The target is protein-N(pi)-phosphohistidine–D-fructose phosphotransferase, with this sequence: MNIVGVTSCIAGLAHTPMAAKSLEKEGRKLGHQVHIEQQGAMGMIDKLTPQHIAEADFVLIAADRSIEEEERFAGKTVIRVKISQCVGHAAEVIAKCVAAVEARRNP

The starting minibinder has this sequence: GFLSSYYSEEELEFFRFIRRLYRIARRDRRRAKEYAKEYIERVFRRDGFFRELPDYSDEEIRRLIDDLADLFIDWVMDFFEELLRRLQ

Here is the predicted structure of the unmutated complex.
């Protein structure tokens, strides 16, 4: 699958990049295309392109706050998860999201 | 000071940490990894992050911190190499 996501964390500044890198690592290990935008103290890092969003099978939002520019995802399947789970349980999060999207497409 | 009115103390601490980690990692990744592990453990304990992982044993937490240190060094290297490229 093509997965795009956004990480953003108020509670801990290191959580934003670590969740993003964990999701990328574990999602790619599971055979997916993964692009994660970080919205943190350093601004937007790896900002999603319109092409990334257009091709995405779903959007994964891992944030403890409202994210910037969420309207870009209008019309997409959006799944919201707790950012701490993306740091500690990224593979499980990805696998569950993929399964949920697949189940919805193949009733 | 004047610049401190734009950033919190936590943000300044984080910027200082990642800058120092970058400088160490350019020359000695093993040393950088130990520095990163110490930071991650301290900050995650301070922020209550380990309470979000109640199913993790002490060994699983140590392995997580080890893995996160490698990911964090990679992120820091990418961040500063991109920043330096933009300044050229």
């Amino acid at each position: 699958m093509n997965i795009v996501g956004v990480t953003s964390c108020i509670a801990g500044l290191a959580h934003t990049p670590m969740a993003a890198k964990s999701l990328e690592k574990e999602g790619r290990k599971l055979g997916h295309q993964v692009h994660i935008e970080q919205q943190g103290a350093m601004g937007m890092i790896d900002k999603l392109t319109p092409q990334h969003i257009a091709e995405a099978d779903f959007v994964l939002i891992a944030a403890d706050r409202s994210i910037e520019e969420e309207e870009r995802f209008a019309g997409k399947t959006v799944i919201r998860v707790k950012i701490s789970q993306c740091v500690g349980h990224a593979a499980e999060v990805i696998a569950k999201c993929v399964a949920a999207v697949e189940a919805r497409r193949n009733p | 000071g004047f610049l401190s009115s734009y950033y919190s103390e936590e943000e300044l601490e984080f910027f200082r940490f990642i800058r120092r980690l970058y400088r160490i990692a350019r020359r000695d990744r093993r040393r950088a990894k130990e520095y990163a592990k110490e930071y991650i453990e301290r900050v995650f304990r301070r922020d209550g992050f380990f309470r979000e992982l109640p199913d993790y044993s002490d060994e699983e937490i140590r392995r997580l911190i080890d893995d996160l240190a490698d990911l964090f060094i990679d992120w820091v290297m990418d961040f500063f190499e991109e920043l330096l490229r933009r300044l050229q």

The target site is largely hydrophobic, built from helical residues Leu13, Ala14, Pro17, Met18 and Val87 and loop residues Ala41, Met42 and Ile45. Polar groups include Lys21, Gln38, Asp46, Lys82 and His89. The binder meets it with helices 2, 3 and 4 and the loop between the last two.

All structures and binding effects here, however plausible, are computed predictions rather than measurements. Each candidate is compared with the parent sequence, the best binder so far.

## Candidate 1

What does Leu68Phe + Phe79Tyr do to helix 4?

Prediction: The pair is expected to hurt badly. In the parent, Leu68 rests on the target's Met18 and Val87, and Phe79 on its Met42 and Ile45. With both enlarged, no reliable binding pose emerges, and this candidate cannot separate their effects.

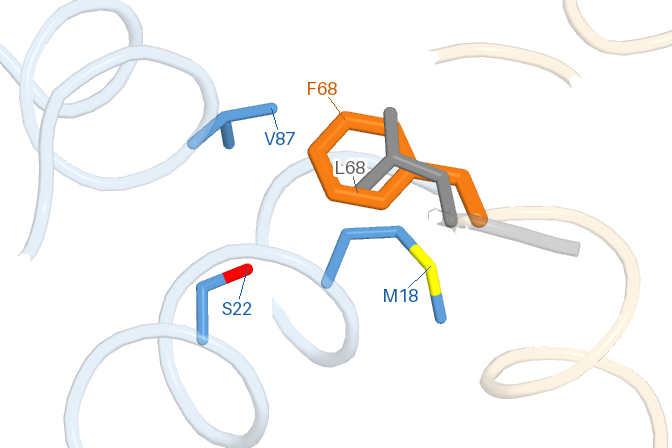
Leu68Phe near target Met18, Ser22 and Val87, with the old side chain gray, the new one orange and target residues blue. These views use one predicted model apiece and draw its polar contacts as dashes; the text goes by what most predictions agree on, which may be fewer bonds.

## Candidate 2

How does Phe49Met fare in the loop?

Prediction: It is predicted to be helpful. Methionine keeps the ring's contacts with target Ser84 and Val87 but gives up His15, while the binder's Phe44 trades His15 for Val87. A flexible chain may fit this spot better than a rigid ring. The parent sequence now carries Met49.

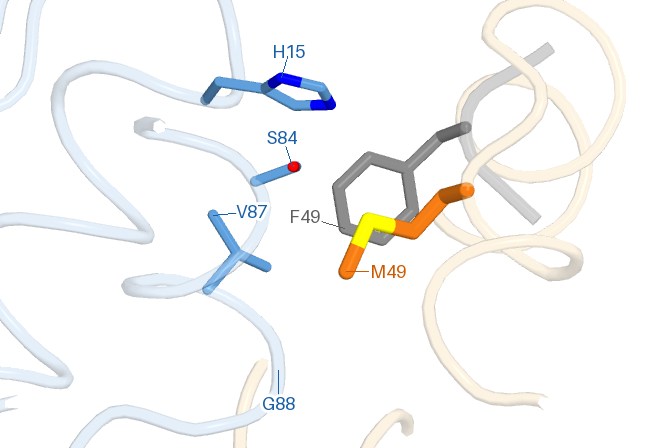
Phe49Met with target His15, Ser84, Val87 and Gly88.

## Candidate 3

What about Glu11Leu + Ile40Val, in helices 2 and 3?

Prediction: Together they are expected to hurt. Leu11 keeps target Leu13 and adds Ala41, which the binder's Phe15 loses. The shorter Val40 still reaches target Met18. These contacts do not clearly explain the setback or assign it to either mutation.

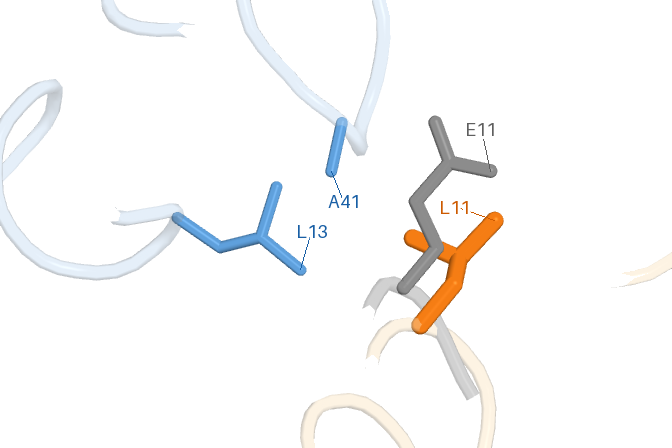
Glu11Leu beside target Leu13 and Ala41.

## Candidate 4

What follows from Tyr56Arg + Leu71Asn + Phe79Pro?

Prediction: The trio is predicted to be very harmful. In the loop, Arg56 retains the hydrogen bond to target Gly88's backbone and forms another to His89. On helix 4, Asn71 keeps target Lys21 but loses Ser22 and Lys25, and Pro79 lets go of Met42 and Ile45. Lost packing and proline's tendency to disrupt helices are both plausible causes.

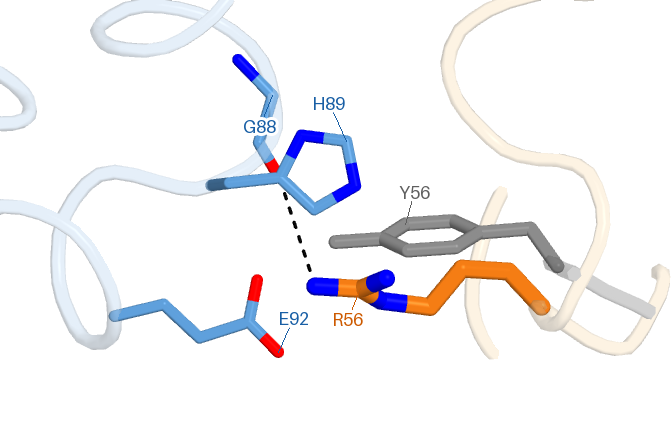
Tyr56Arg near target Gly88, His89 and Glu92.

## Candidate 5

How does helix 2 respond to Phe14Arg?

Prediction: Expect it to hurt severely. Phe14 lies against the target's Leu13, Ala14 and Met42, and arginine leaves the complex without a dependable pose. A charged group is probably a poor replacement for a ring on this greasy patch.

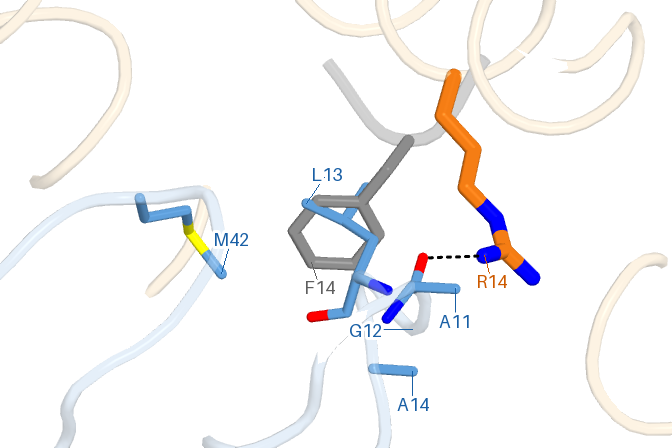
Phe14Arg with target Ala11, Gly12, Leu13, Ala14 and Met42.

## Candidate 6

What is the effect of Asp67Leu, on helix 4?

Prediction: This mutation is predicted to be harmful. Asp67 only grazes target Lys25, and leucine only grazes Glu26. The change may sacrifice a weak charge attraction while leaving a hydrophobic side chain exposed.

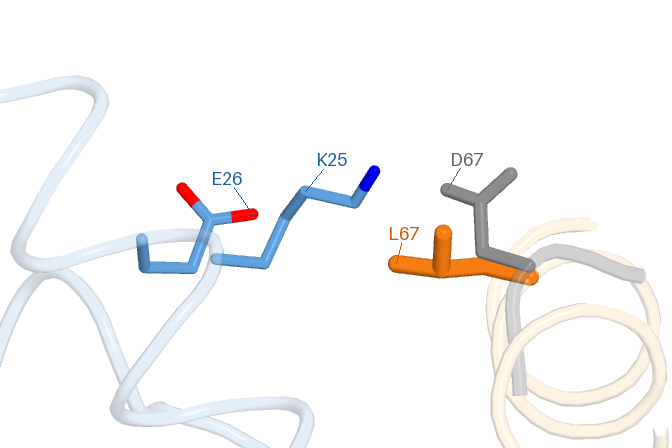
Asp67Leu near target Lys25 and Glu26.

## Candidate 7

What does Leu68Phe do alone?

Prediction: It is expected to hurt greatly. Again no credible pose is found, so this mutation would suffice to explain candidate 1. Leucine's space against target Met18 and Val87 seems too tight for a ring.

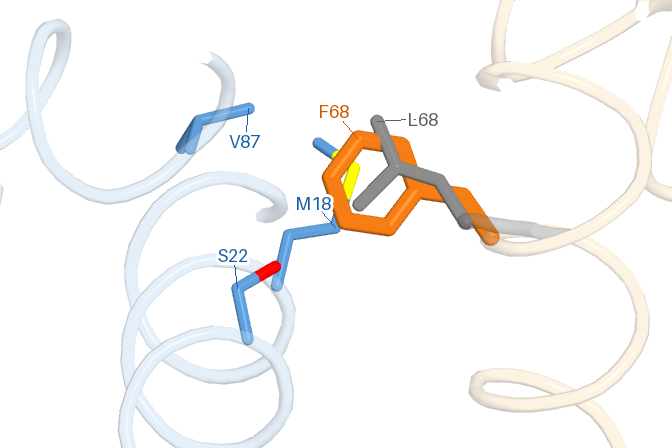
Leu68Phe beside target Met18, Ser22 and Val87.

## Candidate 8

How does Phe15Tyr play out in helix 2?

Prediction: The added hydroxyl is predicted to be harmful. Tyrosine keeps phenylalanine's packing on target Ala41 and Met42 and even hydrogen-bonds to the Ala41 backbone. The contacts alone do not explain this, though the bond may not repay the cost of taking water away from the hydroxyl.

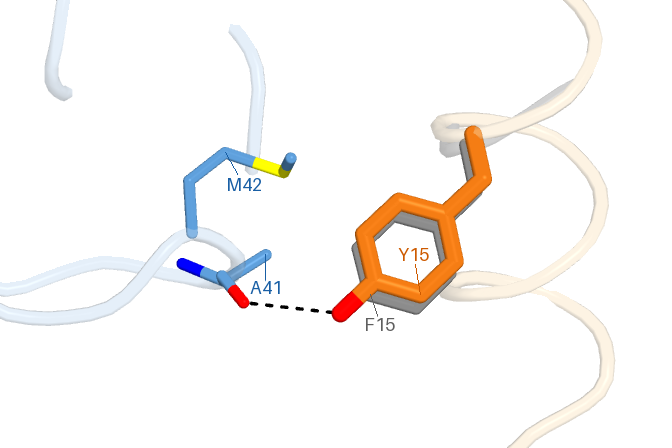
Phe15Tyr against target Ala41 and Met42.

## Candidate 9

What happens with Asp47Glu, in helix 3?

Prediction: The longer acid is expected to hurt. Aspartate skims target Ala11, Gly12 and His15, whereas glutamate settles against the first two. Elsewhere, the binder's Glu52 loses target Ser84 and its Trp75 loses Ile45, suggesting that the extra length nudges the binder out of position.

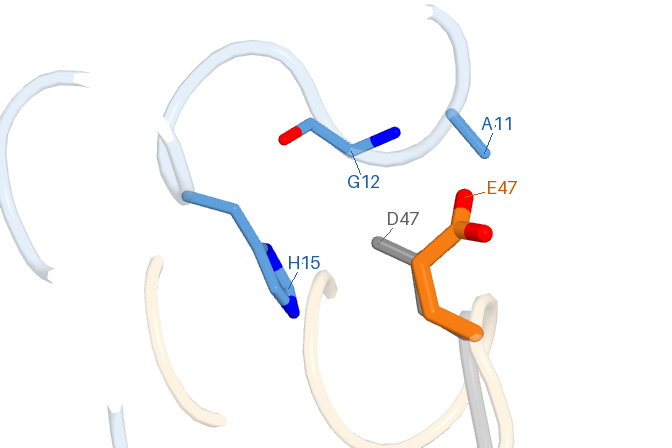
Asp47Glu near target Ala11, Gly12 and His15.

## Candidate 10

Where does Ile18Gln + Leu53Phe lead?

Prediction: This combination is predicted to be highly harmful. Ile18, in helix 2, normally touches target Met42, and Leu53, in the loop, touches His89. The variant has no trustworthy pose. Either added polarity at 18 or added bulk at 53 could be responsible.

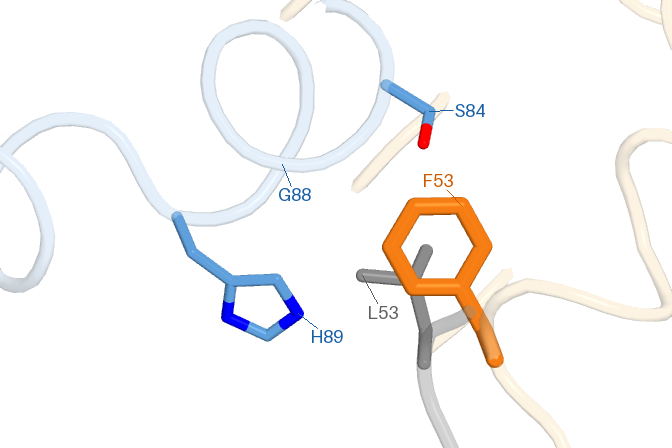
Leu53Phe with target Ser84, Gly88 and His89.

## Candidate 11

What does Phe14Ile do in helix 2?

Prediction: It should hurt considerably. As with arginine, no convincing pose remains. Hydrophobicity is apparently not enough here: covering target Leu13, Ala14 and Met42 seems to need the broad, flat ring.

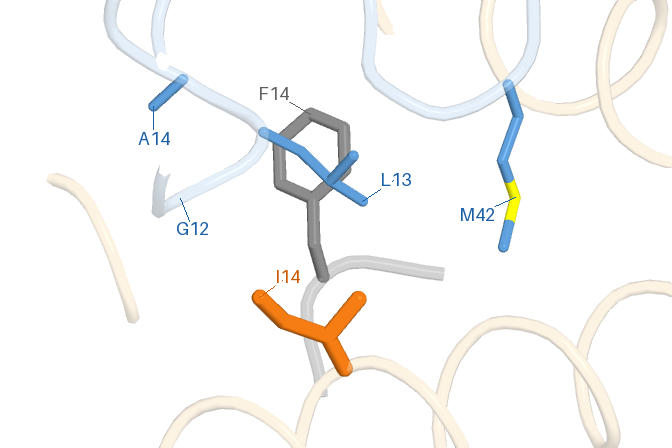
Phe14Ile with target Gly12, Leu13, Ala14 and Met42.

## Candidate 12

How does the loop take Glu52Trp?

Prediction: Tryptophan is predicted to be very harmful. It lies against target Lys82 and Ser84 and gains a backbone hydrogen bond with His89, but glutamate's salt bridge to Lys82 is gone. That charge pairing appears to be worth more than the new contacts.

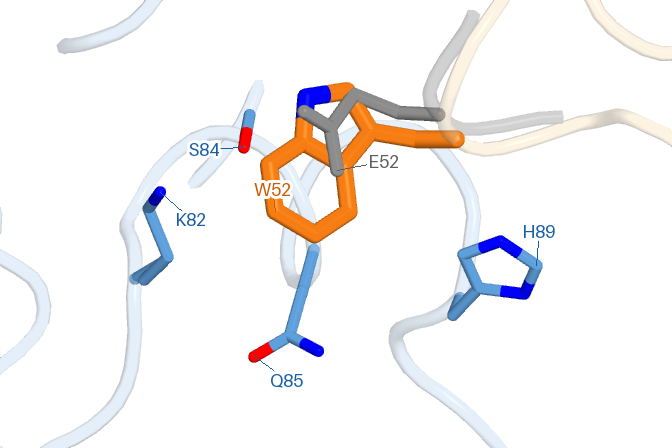
Glu52Trp among target Lys82, Ser84, Gln85 and His89.

## Candidate 13

What comes of Leu68Val, on helix 4?

Prediction: The smaller residue is expected to hurt sharply. Valine holds on to target Met18 but no longer reaches Val87. Since phenylalanine also fares poorly, the position seems to call for leucine's particular size and shape.

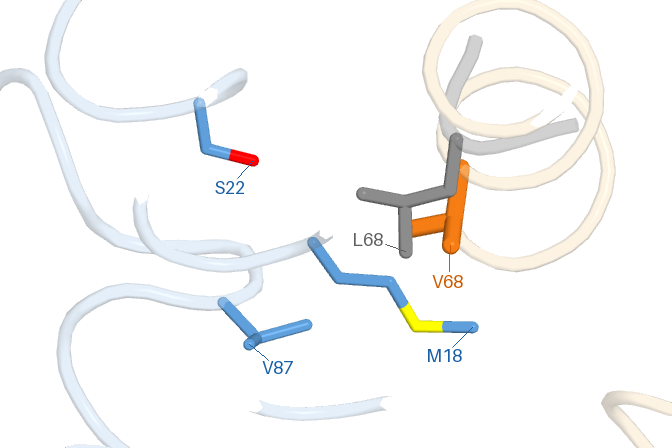
Leu68Val near target Met18, Ser22 and Val87.

## Candidate 14

What results from Leu53His + Tyr56His + Trp75Ile?

Prediction: These mutations are predicted to be severely harmful, leaving no reliable pose. Both loop residues contact target His89 in the parent. On helix 4, Trp75 spans target Pro17, Lys21, Gln38, Met42 and Ile45 and hydrogen-bonds to Gln38. Isoleucine could hardly replace all that, but the histidines may share the blame.

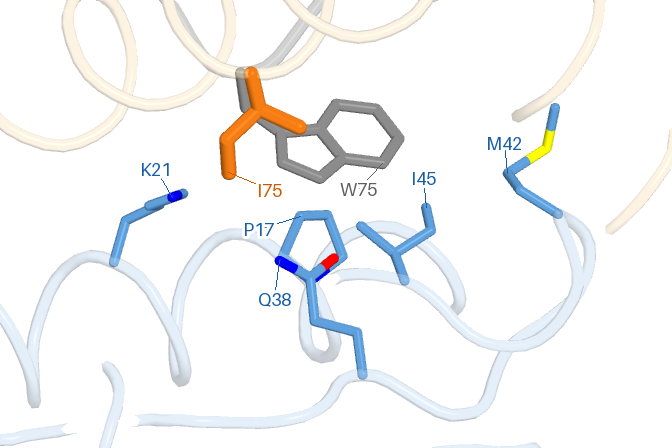
Trp75Ile, overlaid on the parent's pose, with target Pro17, Lys21, Gln38, Met42 and Ile45.

## Candidate 15

How does Tyr56Trp fare in the loop?

Prediction: It is expected to hurt a great deal. Tyrosine hydrogen-bonds to the backbone of target Gly88 and leans on His89, while tryptophan yields no dependable pose. Its wider ring may be unable to fit and place a donor by that backbone.

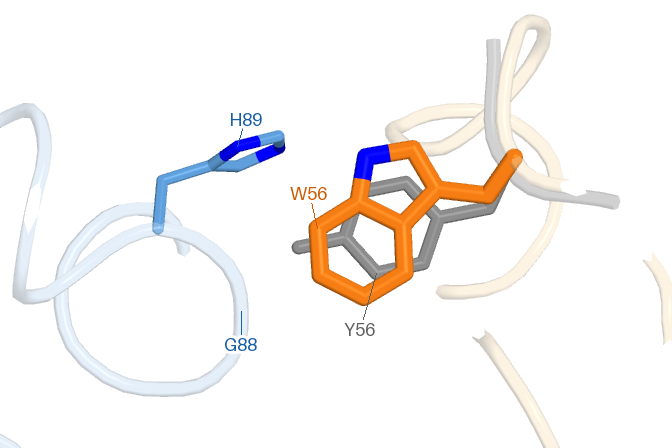
Tyr56Trp beside target Gly88 and His89.

## Candidate 16

What does Ile40Ala do in helix 3?

Prediction: Alanine is predicted to be strongly harmful. It loses isoleucine's contact with target Met18. The binder's Phe44 and Phe72 pick up Met18, but its Leu71 loses target Lys25 and its Trp75 loses Ile45. The packing probably shifts around a gap it cannot fill well.

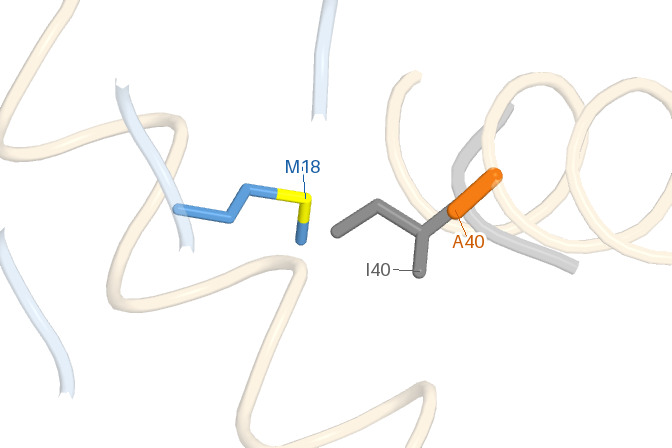
Ile40Ala near target Met18.

## Candidate 17

What about Phe79Val, on helix 4?

Prediction: Valine is expected to help. It only brushes target Met42 and Ile45, where phenylalanine sat firmly. The binder's Asp47 gains a hydrogen bond to target His15, and its Phe14 trades Met42 for Ala41. Less bulk may let the binder settle better without disrupting the helix, as proline might. Val79 joins the parent sequence.

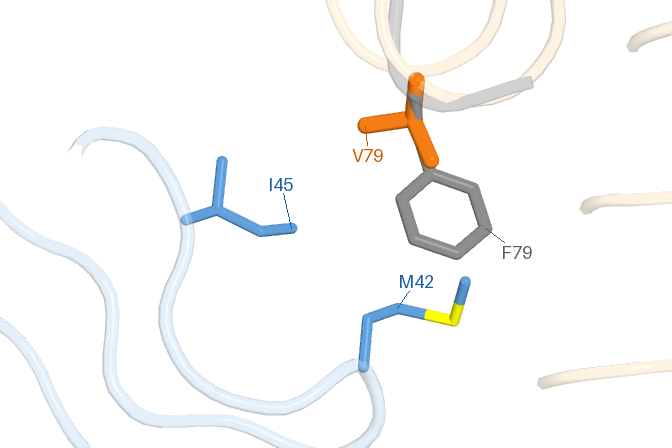
Phe79Val beside target Met42 and Ile45.

## Candidate 18

What is the effect of Tyr56Lys + Glu82Arg?

Prediction: The pair is predicted to be helpful. Slender Lys56 preserves tyrosine's hydrogen bond to target Gly88 and its contact with His89, which also gains a hydrogen bond from the binder's Asp55. On helix 4, Glu82 had no lasting partner, but Arg82 forms a salt bridge with target Asp46. Either mutation could supply the gain, and both are carried forward.

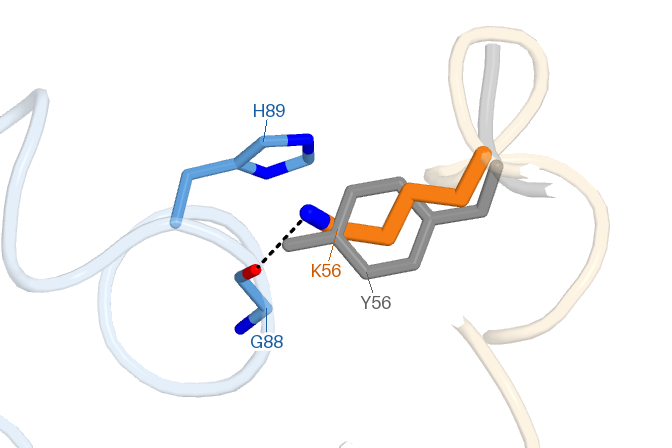
Tyr56Lys with target Gly88 and His89.

## Candidate 19

How does Glu10Lys + Glu34Arg + Phe72Leu turn out?

Prediction: The set is expected to help. In helix 2, Lys10 hydrogen-bonds to the backbone of target Ala11, replacing glutamate's backbone bond and packing at Leu13. Position 34, in helix 3, stays clear of the target. On helix 4, Leu72 keeps target Pro17 and adds Met18. The binder's Asp47 loses its bond to target His15. Better packing or a more positive charge might explain the gain, but no mutation is isolated. All three are kept.

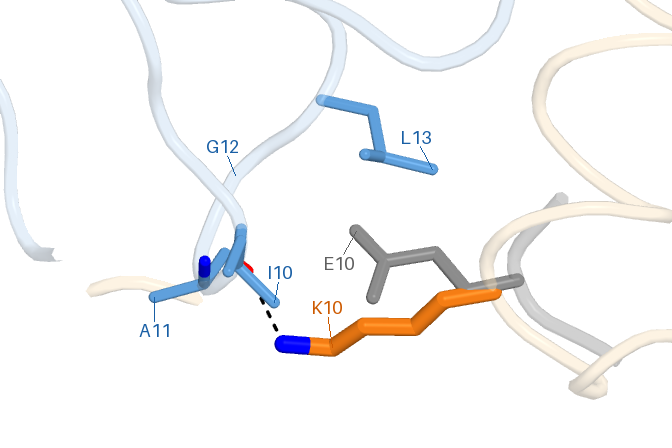
Glu10Lys near target Ile10, Ala11, Gly12 and Leu13.

## What this target wants

The best design overall is candidate 19, with this sequence: GFLSSYYSEKELEFFRFIRRLYRIARRDRRRAKRYAKEYIERVFRRDGMFRELPDKSDEEIRRLIDDLADLLIDWVMDVFERLLRRLQ

It combines Glu10Lys + Glu34Arg + Phe49Met + Tyr56Lys + Phe72Leu + Phe79Val + Glu82Arg. It is predicted to be far better than the starting binder, with a confidently modelled interface.

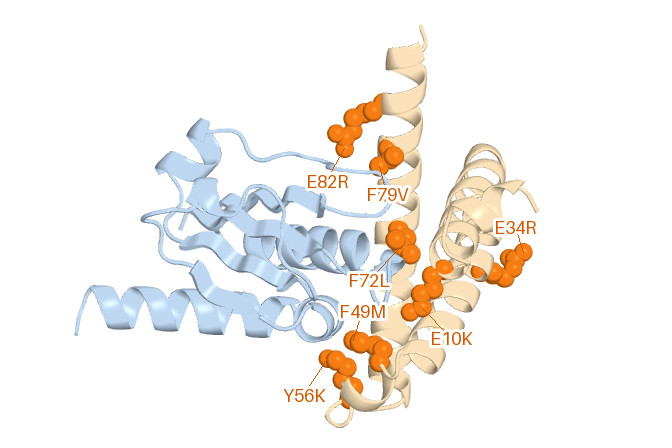
The final complex, with the target pale blue, the binder pale orange and side chains that differ from the start as orange spheres.

The predictions favor a closely fitted hydrophobic center. The binder's Phe14 and Phe15 cover the target's patch around Leu13, Ala41 and Met42, its Ile40 meets Met18, and its Leu68 spans Met18 and Val87. Binder Trp75 stretches from target Pro17 to Ile45, although it was never changed alone. Flexible methionine at 49 and compact valine at 79 are preferred to phenylalanine.

Around that center, the predictions favor matched polar groups, especially binder Glu52 opposite target Lys82. The best design also pairs its Arg82 with target Asp46 and its Lys56 with the Gly88 backbone, though these two changes were only assessed together.

The changes to avoid, by these predictions, are replacing the ring at binder position 14, resizing 68, trimming 40 to alanine, putting tryptophan at 52 or 56, adding a hydroxyl at 15, lengthening the acid at 47 and making 67 hydrophobic. Shape and charge fit appear to matter more than simply adding contacts.